The surface our binder covers is mostly loops, with a few helix and strand residues among them, and it mixes acidic, basic and aromatic side chains. It belongs to a methyltransferase domain-containing protein from Pseudomonadota.

Here is the target: MPPPEVHLKLTVPAPWITRFAALIRPGGAVLDVACGGGRHARWLVARGFALTLVDRDTDAVADLADRAEIVTADLEDGAPWPFAGRTFDAVMVTNYLHRPLFGPLVDAVAPGGVLLYQTFMLGNERFARPRNPDHLLRPGELLEAIAGRGLQVVAFQQGQQVSDSGQGQAVVQALCACRTDQPVALPPTDPPTEPSPGPPVTGSPN

And here is our starting design, a 76-residue minibinder: EELLTKEEMREYSDEFGEEFLEYLEYLSEDGNVRVTESQFFELEEIFDEMWDKYYPSDNFYYPREYTKRMKEVMNQ

In silico complex, binder last:
């Protein structure tokens, strides 16, 4: 049976991802955790990155099978982390929270690599799902999750914003953290106003 | 028994969140949701059960078992 035509409103990558993709080593390995319809993976594959996608249901990304590694796994069923012993130049998590994965997620970040995490936090229940507190970050929780684990915080924000769909409000927390003890070149806060080389070209040597 | 109007569904969706109505639109073939009031609230119960049990992935791609159950209600 062919996968269903995915009519998902989230086809554009989150600005957090596109802004901080510049920190990923050119052509680097990227893990997209709970990838859903693959909006971030598609954007990054087009830019020459080596993508690994994981979700409990991968029907929506089956079309990427010849361009990316696709792993179907239920990350919440108690089975071992599928990527034990592997590290990635970027680990991305968007709109997903399972607290037992914080350790494996951090450990999967290669030296010089980046963790990009954005999901819903307390307060979101006023506007939309998720509403279950078990699925909502506490204020500052991502900072606590990485504390003392060898990642330098590059950027952090939390608060109310227009939802990813543009059709409502969401309360979110977002983190960009890098496995380095060196200064990190900060990307622009807005999209570039001029054409730029590709997202991984920061020019900063380690 | 009567199908909900678009205005009635939007009013309910403001209470239940935008993602529920949008997923119903995705499940319908042409984006036009055709449900009675009782079907609408039955679908919402299934959707909430899913969100209580799972944290759906980015882009709100939901497990097939729930999609199947919701389609069955919509096609009654």

Every structure and binding outcome we discuss comes from computation, with no experiment behind it. Mutations are always in the binder, and each variant is built from and compared with the incumbent, the best design so far.

## Variant 1

We begin with Tyr61Glu/Tyr62Phe, in a binder loop. Tyr61 rests against the target's Asp59 and Ala60, while Tyr62 grazes target Asp57. Computed binding goes down, and no reliable pose emerges. Plausibly, a glutamate is unwelcome beside those aspartates.

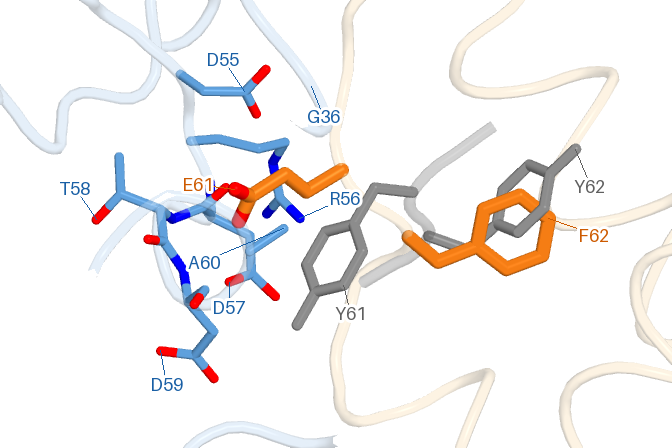
Tyr61Glu/Tyr62Phe overlaid on the earlier pose near target Asp57, Asp59 and Ala60, with old side chains gray, new ones orange and target residues blue. Throughout, dashed lines are the polar contacts of just the one model drawn; the text counts only contacts that most of the models share.

## Variant 2

Next comes Glu19His/Tyr26Trp/Tyr55His. On helix 2, Glu19 brushes target Ala128 and Arg129, and Tyr26 lies against target His7. Loop residue Tyr55 nestles among the target's Tyr96, Leu97, Phe120 and His135. The combination is predicted to be deleterious. Its placement is uncertain, so contacts cannot tell us why.

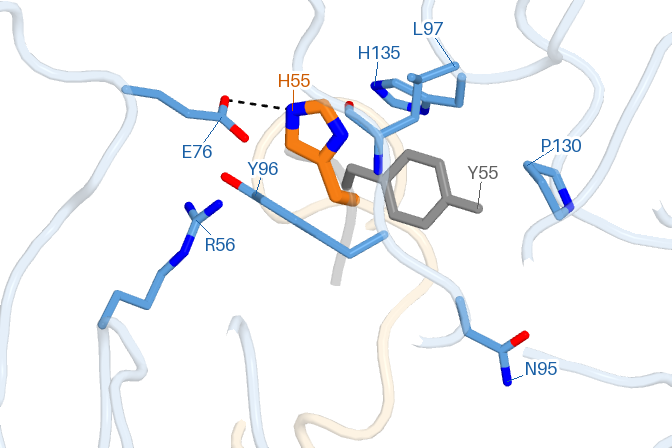
Tyr55His with target Tyr96, Leu97 and His135.

## Variant 3

Glu18Lys/Glu22Pro/Asp52Asn changes peripheral residues: Glu18 skims target Gln167, Glu22 has no stable partner, and Asp52 skims target Asn132 and His135. This variant underperforms in silico, without a dependable pose. Proline, lacking a backbone NH, may disrupt helix 2.

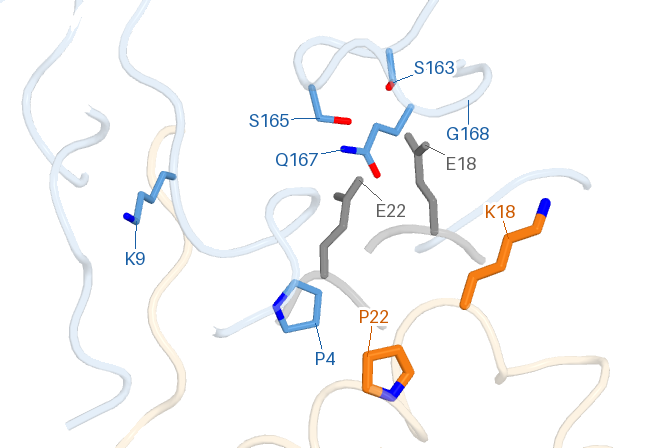
Glu18Lys/Glu22Pro with target Lys9, Ser165 and Gln167.

## Variant 4

Now consider Glu44Asp/Tyr55Trp/Tyr61Met/Tyr62Leu. Glu44, on helix 3, makes no lasting contact; the tyrosines sit by target Tyr96, Ala60 and Asp57, respectively. The variant is predicted to bind worse. It cannot be placed with confidence, leaving the cause open.

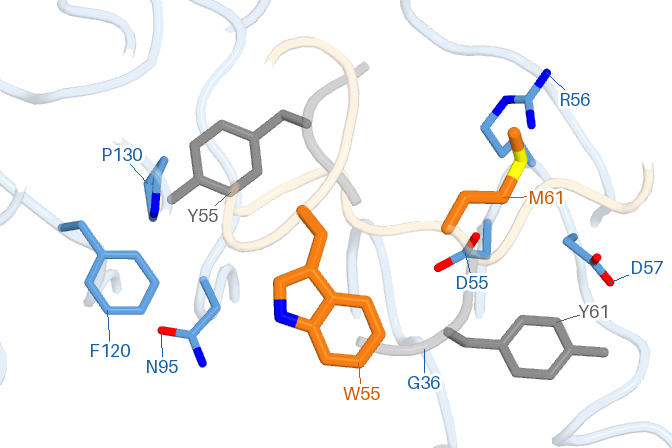
Tyr55Trp/Tyr61Met overlaid on the earlier pose near target Asp57, Asn95 and Phe120.

## Variant 5

In Arg34Tyr/Tyr55Gln/Asn59Gly/Tyr61Asn, every mutation falls in a loop. Arg34 has no regular partner, Tyr55 hydrogen-bonds to target Thr119, Asn59 to the backbone of target Leu10, and Tyr61 leans on target Asp59 and Ala60. Computed binding goes up, making this the incumbent.

Gln55 now hydrogen-bonds to the backbone of target Leu97. Asn61 bonds to the target's Asp55 and the backbone of its Gly36 and Asp57. Gly59 hardly touches the target, and Tyr34 stays unengaged. The new hydrogen bonds may outweigh the lost aromatic packing, though we cannot credit any single mutation.

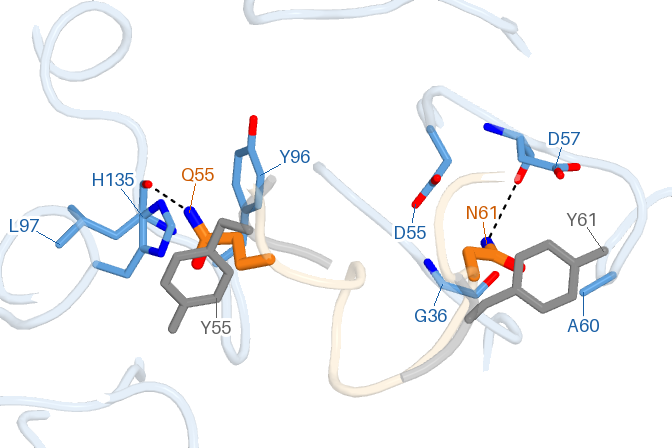
Tyr55Gln/Tyr61Asn with target Gly36, Asp55, Asp57 and Leu97.

## Variant 6

Take Phe16Val/Glu18Lys/Glu19Arg/Tyr54Phe. Target Arg129 has a backbone hydrogen bond from Phe16 and a salt bridge with Glu19. Glu18 contacts target Gln167, while Tyr54 grazes target Arg56 and His135. The set is predicted to be severely damaging. We have no trustworthy pose, but added positive charge near target Arg129 is a reasonable suspect.

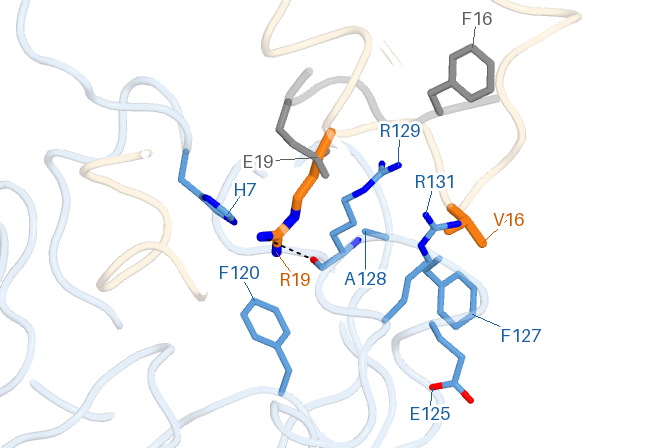
Phe16Val/Glu19Arg with target Phe127, Arg129 and Arg131.

## Variant 7

Glu37Lys/Asp52His/Lys53Glu/Gln55Tyr alters helix 3 and the following loop. Glu37 is unengaged, Asp52 hydrogen-bonds to target Asn132, Lys53 brushes target His135, and Gln55 bonds to target Leu97. Computed binding goes down.

The pose shifts, and His52 keeps only the backbone bond to target Asn132. Tyr55 recovers its broad packing but lacks glutamine's bond to the target backbone, suggesting that more packing need not help here.

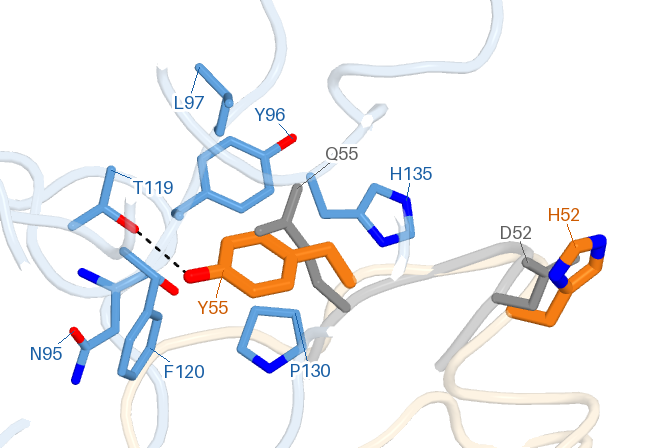
Asp52His/Gln55Tyr with target Leu97, Thr119 and His135.

## Variant 8

We turn to Phe16Leu/Glu18Trp/Phe47Tyr. Phe16, on helix 1, and Phe47, on helix 3, both meet target Arg129; Glu18 rests on target Gln167. The change is predicted to be roughly neutral, so the incumbent stays.

Leu16 adds packing against target Phe127, and Tyr47 still meets target Arg129. However, Trp18 finds no stable partner and binder Glu19 loses its salt bridge, so gains and losses may cancel.

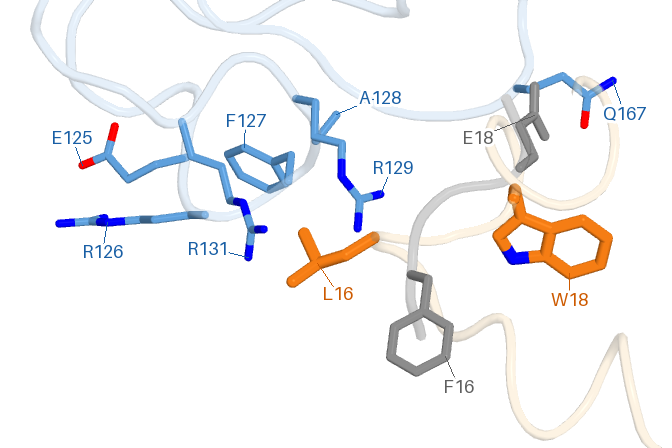
Phe16Leu/Glu18Trp with target Phe127, Arg129 and Gln167.

## Variant 9

What about Phe16Leu/Glu18Trp alone, replacing the same neighbors of target Arg129 and Gln167? The pair outperforms the incumbent in silico and is carried forward.

Leu16 makes backbone hydrogen bonds to target Arg129 and Arg131, Trp18 lies against target Gln167, and binder Glu19 keeps its salt bridge. Only position 47 differs from variant 8, so phenylalanine is preferred there in this setting. Perhaps tyrosine's hydroxyl disturbs the arrangement around target Arg129.

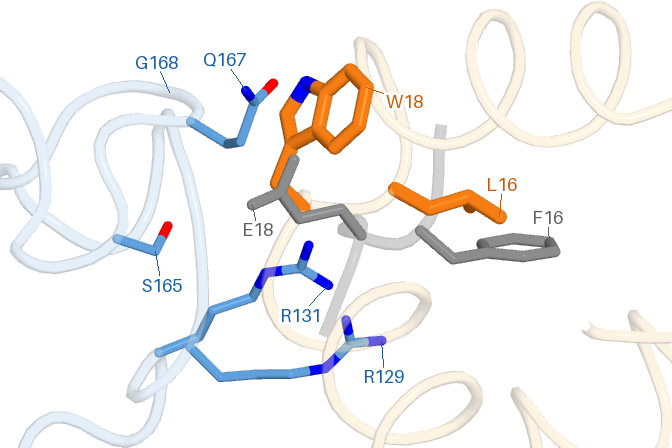
Phe16Leu/Glu18Trp with target Arg129, Arg131 and Gln167.

## Variant 10

Next is Leu16Phe/Trp18Glu/Glu22Arg/Asn61Tyr. Leu16 and Trp18 hold the contacts we just saw, Glu22 hydrogen-bonds to target Ser165, and Asn61 to target Asp55 and Asp57. Computed binding goes down sharply.

In a shifted pose, Phe16 trades hydrogen bonds for packing, Glu18 only skims target Gln167, and Arg22 has no partner. Tyr61 packs without asparagine's bonds. Losing polar anchors at separate patches probably adds up.

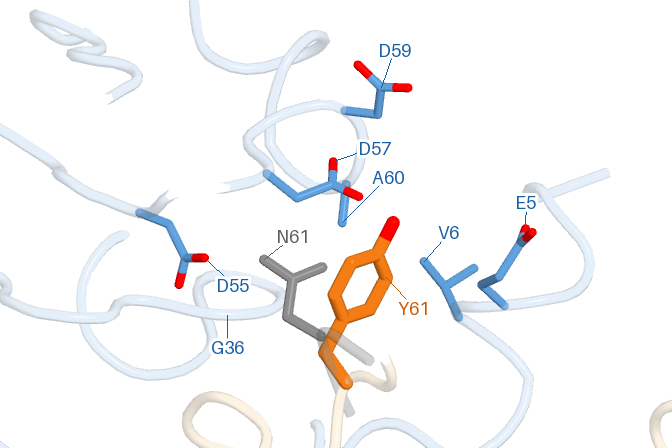
Asn61Tyr with target Gly36, Asp55, Asp57 and Ala60.

## Variant 11

Gln55Ser/Asn61Asp replaces two amides. Gln55 hydrogen-bonds to target Glu76 and Leu97, and Asn61 to target Asp55 and Asp57. This variant is predicted to bind far worse, and its pose is unresolved. Serine may be too short to reach, while aspartate swaps a hydrogen-bond donor for a negative charge facing an acidic patch.

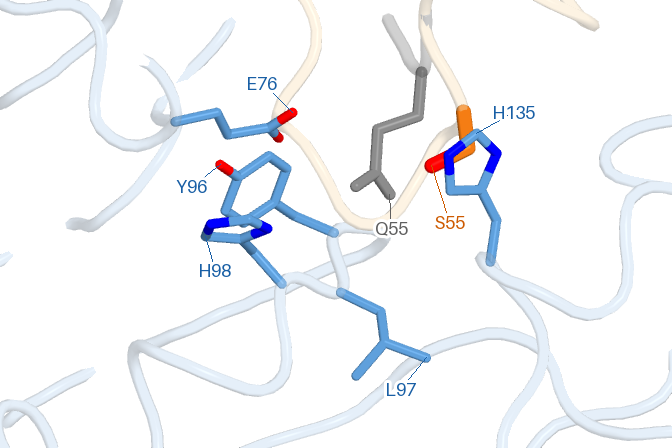
Gln55Ser overlaid on the earlier pose near target Glu76, Tyr96 and Leu97.

## Variant 12

With Glu25Ser/Arg64Trp, we change an unengaged glutamate and a helix 4 arginine that forms salt bridges with target Asp57 and Asp59. The pair is predicted to be deleterious. Neither new residue holds onto the target, and the lost charge pairing is the likeliest explanation.

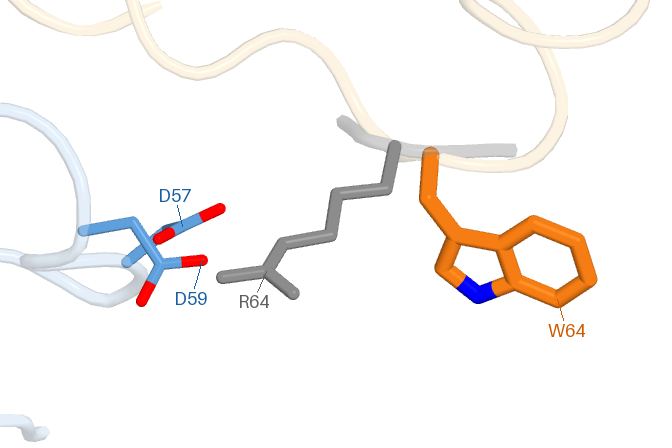
Arg64Trp with target Asp57 and Asp59.

## Variant 13

Tyr23Ala/Arg64Lys changes that same bridging arginine, plus a helix 2 tyrosine with no lasting target contact. It is predicted to be beneficial and becomes the incumbent.

Lys64 preserves the salt bridges and also packs against target Asp59. Elsewhere, Trp18 settles onto target Phe127 and Ala128, adding a backbone-to-backbone hydrogen bond with the former. That closer fit may explain the gain, but either mutation could be responsible.

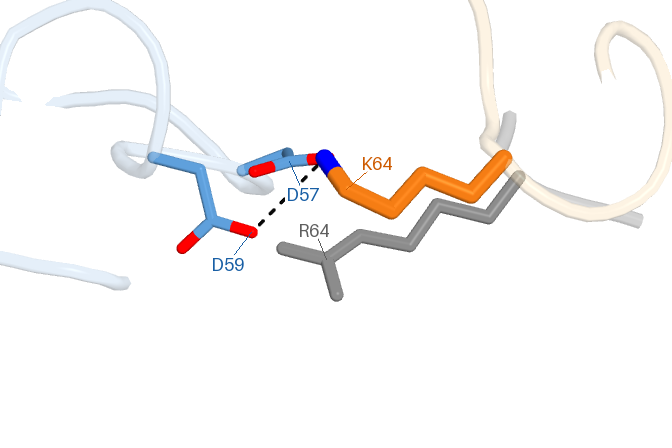
Arg64Lys with target Asp57 and Asp59.

## Variant 14

Now we have Glu19Asp/Tyr54His/Phe60Gly. Glu19 pairs with target Arg129, while loop residues Tyr54 and Phe60 rest on target Arg56 and Leu10, respectively. Computed binding goes up, and all three mutations are kept.

Asp19 retains glutamate's interactions, His54 makes only glancing contact, and Gly60 makes none that persists. These contacts do not explain the improvement.

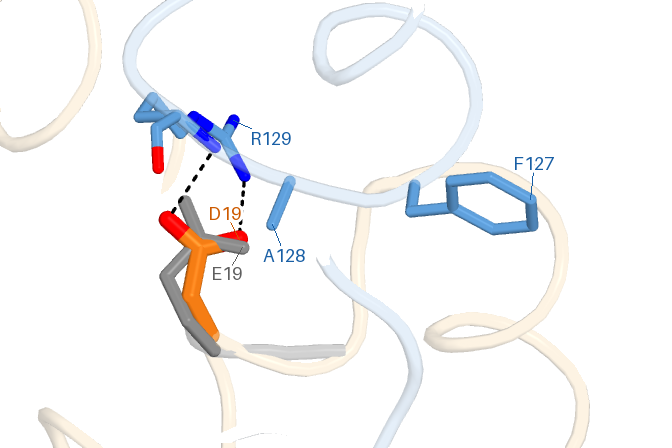
Glu19Asp with target Phe127, Ala128 and Arg129.

## Variant 15

Consider Gly17Ile/Trp18Phe/Phe47Tyr/Asn61Leu. Gly17 skims the target around Phe127, and Trp18 spans from there to target Gln169, hydrogen-bonding at both ends. Phe47 lies on target Arg129, and Asn61 bonds to target Asp55 and Asp57. The variant underperforms in silico by a wide margin.

Ile17 meets target Phe127 and Tyr47 stays on target Arg129, but Phe18 retains only target Gln167. Leu61 packs without hydrogen bonds. Losing both the indole's reach and the amide's donor is a plausible cause.

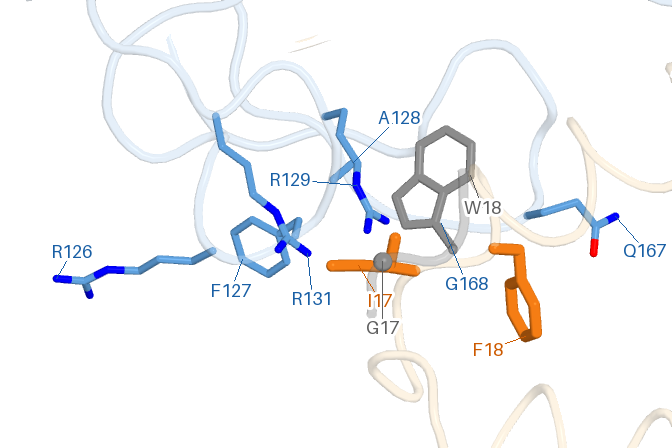
Gly17Ile/Trp18Phe with target Phe127, Ala128 and Gln167.

## What this target wants

Our best design is variant 14, predicted to bind far better than the start, with a confidently modelled interface. It accumulates the mutations of variants 5, 9, 13 and 14.

Here is its sequence: EELLTKEEMREYSDELGWDFLEALEYLSEDGNVYVTESQFFELEEIFDEMWDKHQPSDGGNYPKEYTKRMKEVMNQ

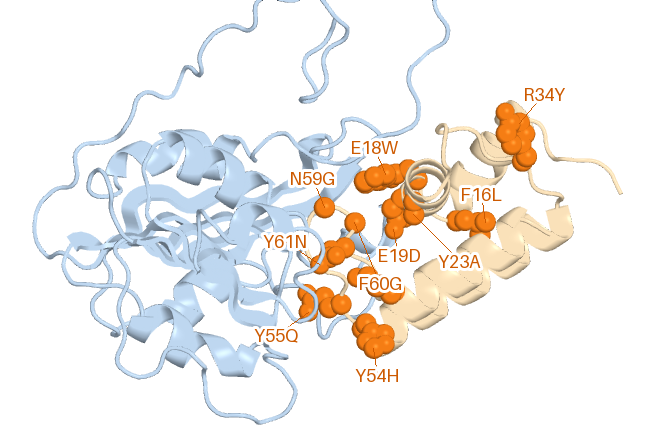
The final complex, with the target pale blue, the binder pale orange and side chains that differ from the start as orange spheres.

Since mutations came in groups, most preferences are inferences. Around target Arg129, the predictions favor acids at binder positions 19, 44 and 48, aromatic packing from Phe47 and Trp51, and a backbone hydrogen bond from Leu16. Nearby, they favor a tryptophan at 18 to bridge target Phe127 and Gln169.

In the binder loop, they favor neutral amides that reach the target backbone: Gln55 for target Leu97, and Asn61 for target Asp57. Binder Ser57 and Asp58, never varied, engage target Asp55 and Arg39. Position 64 is best kept positive, facing target Asp57 and Asp59.

On the binder, the predictions argue against positive charges at 18 and 19, proline within helix 2, tyrosine at 47, aromatics at 55 or 64, and acidic or hydrophobic side chains at 61.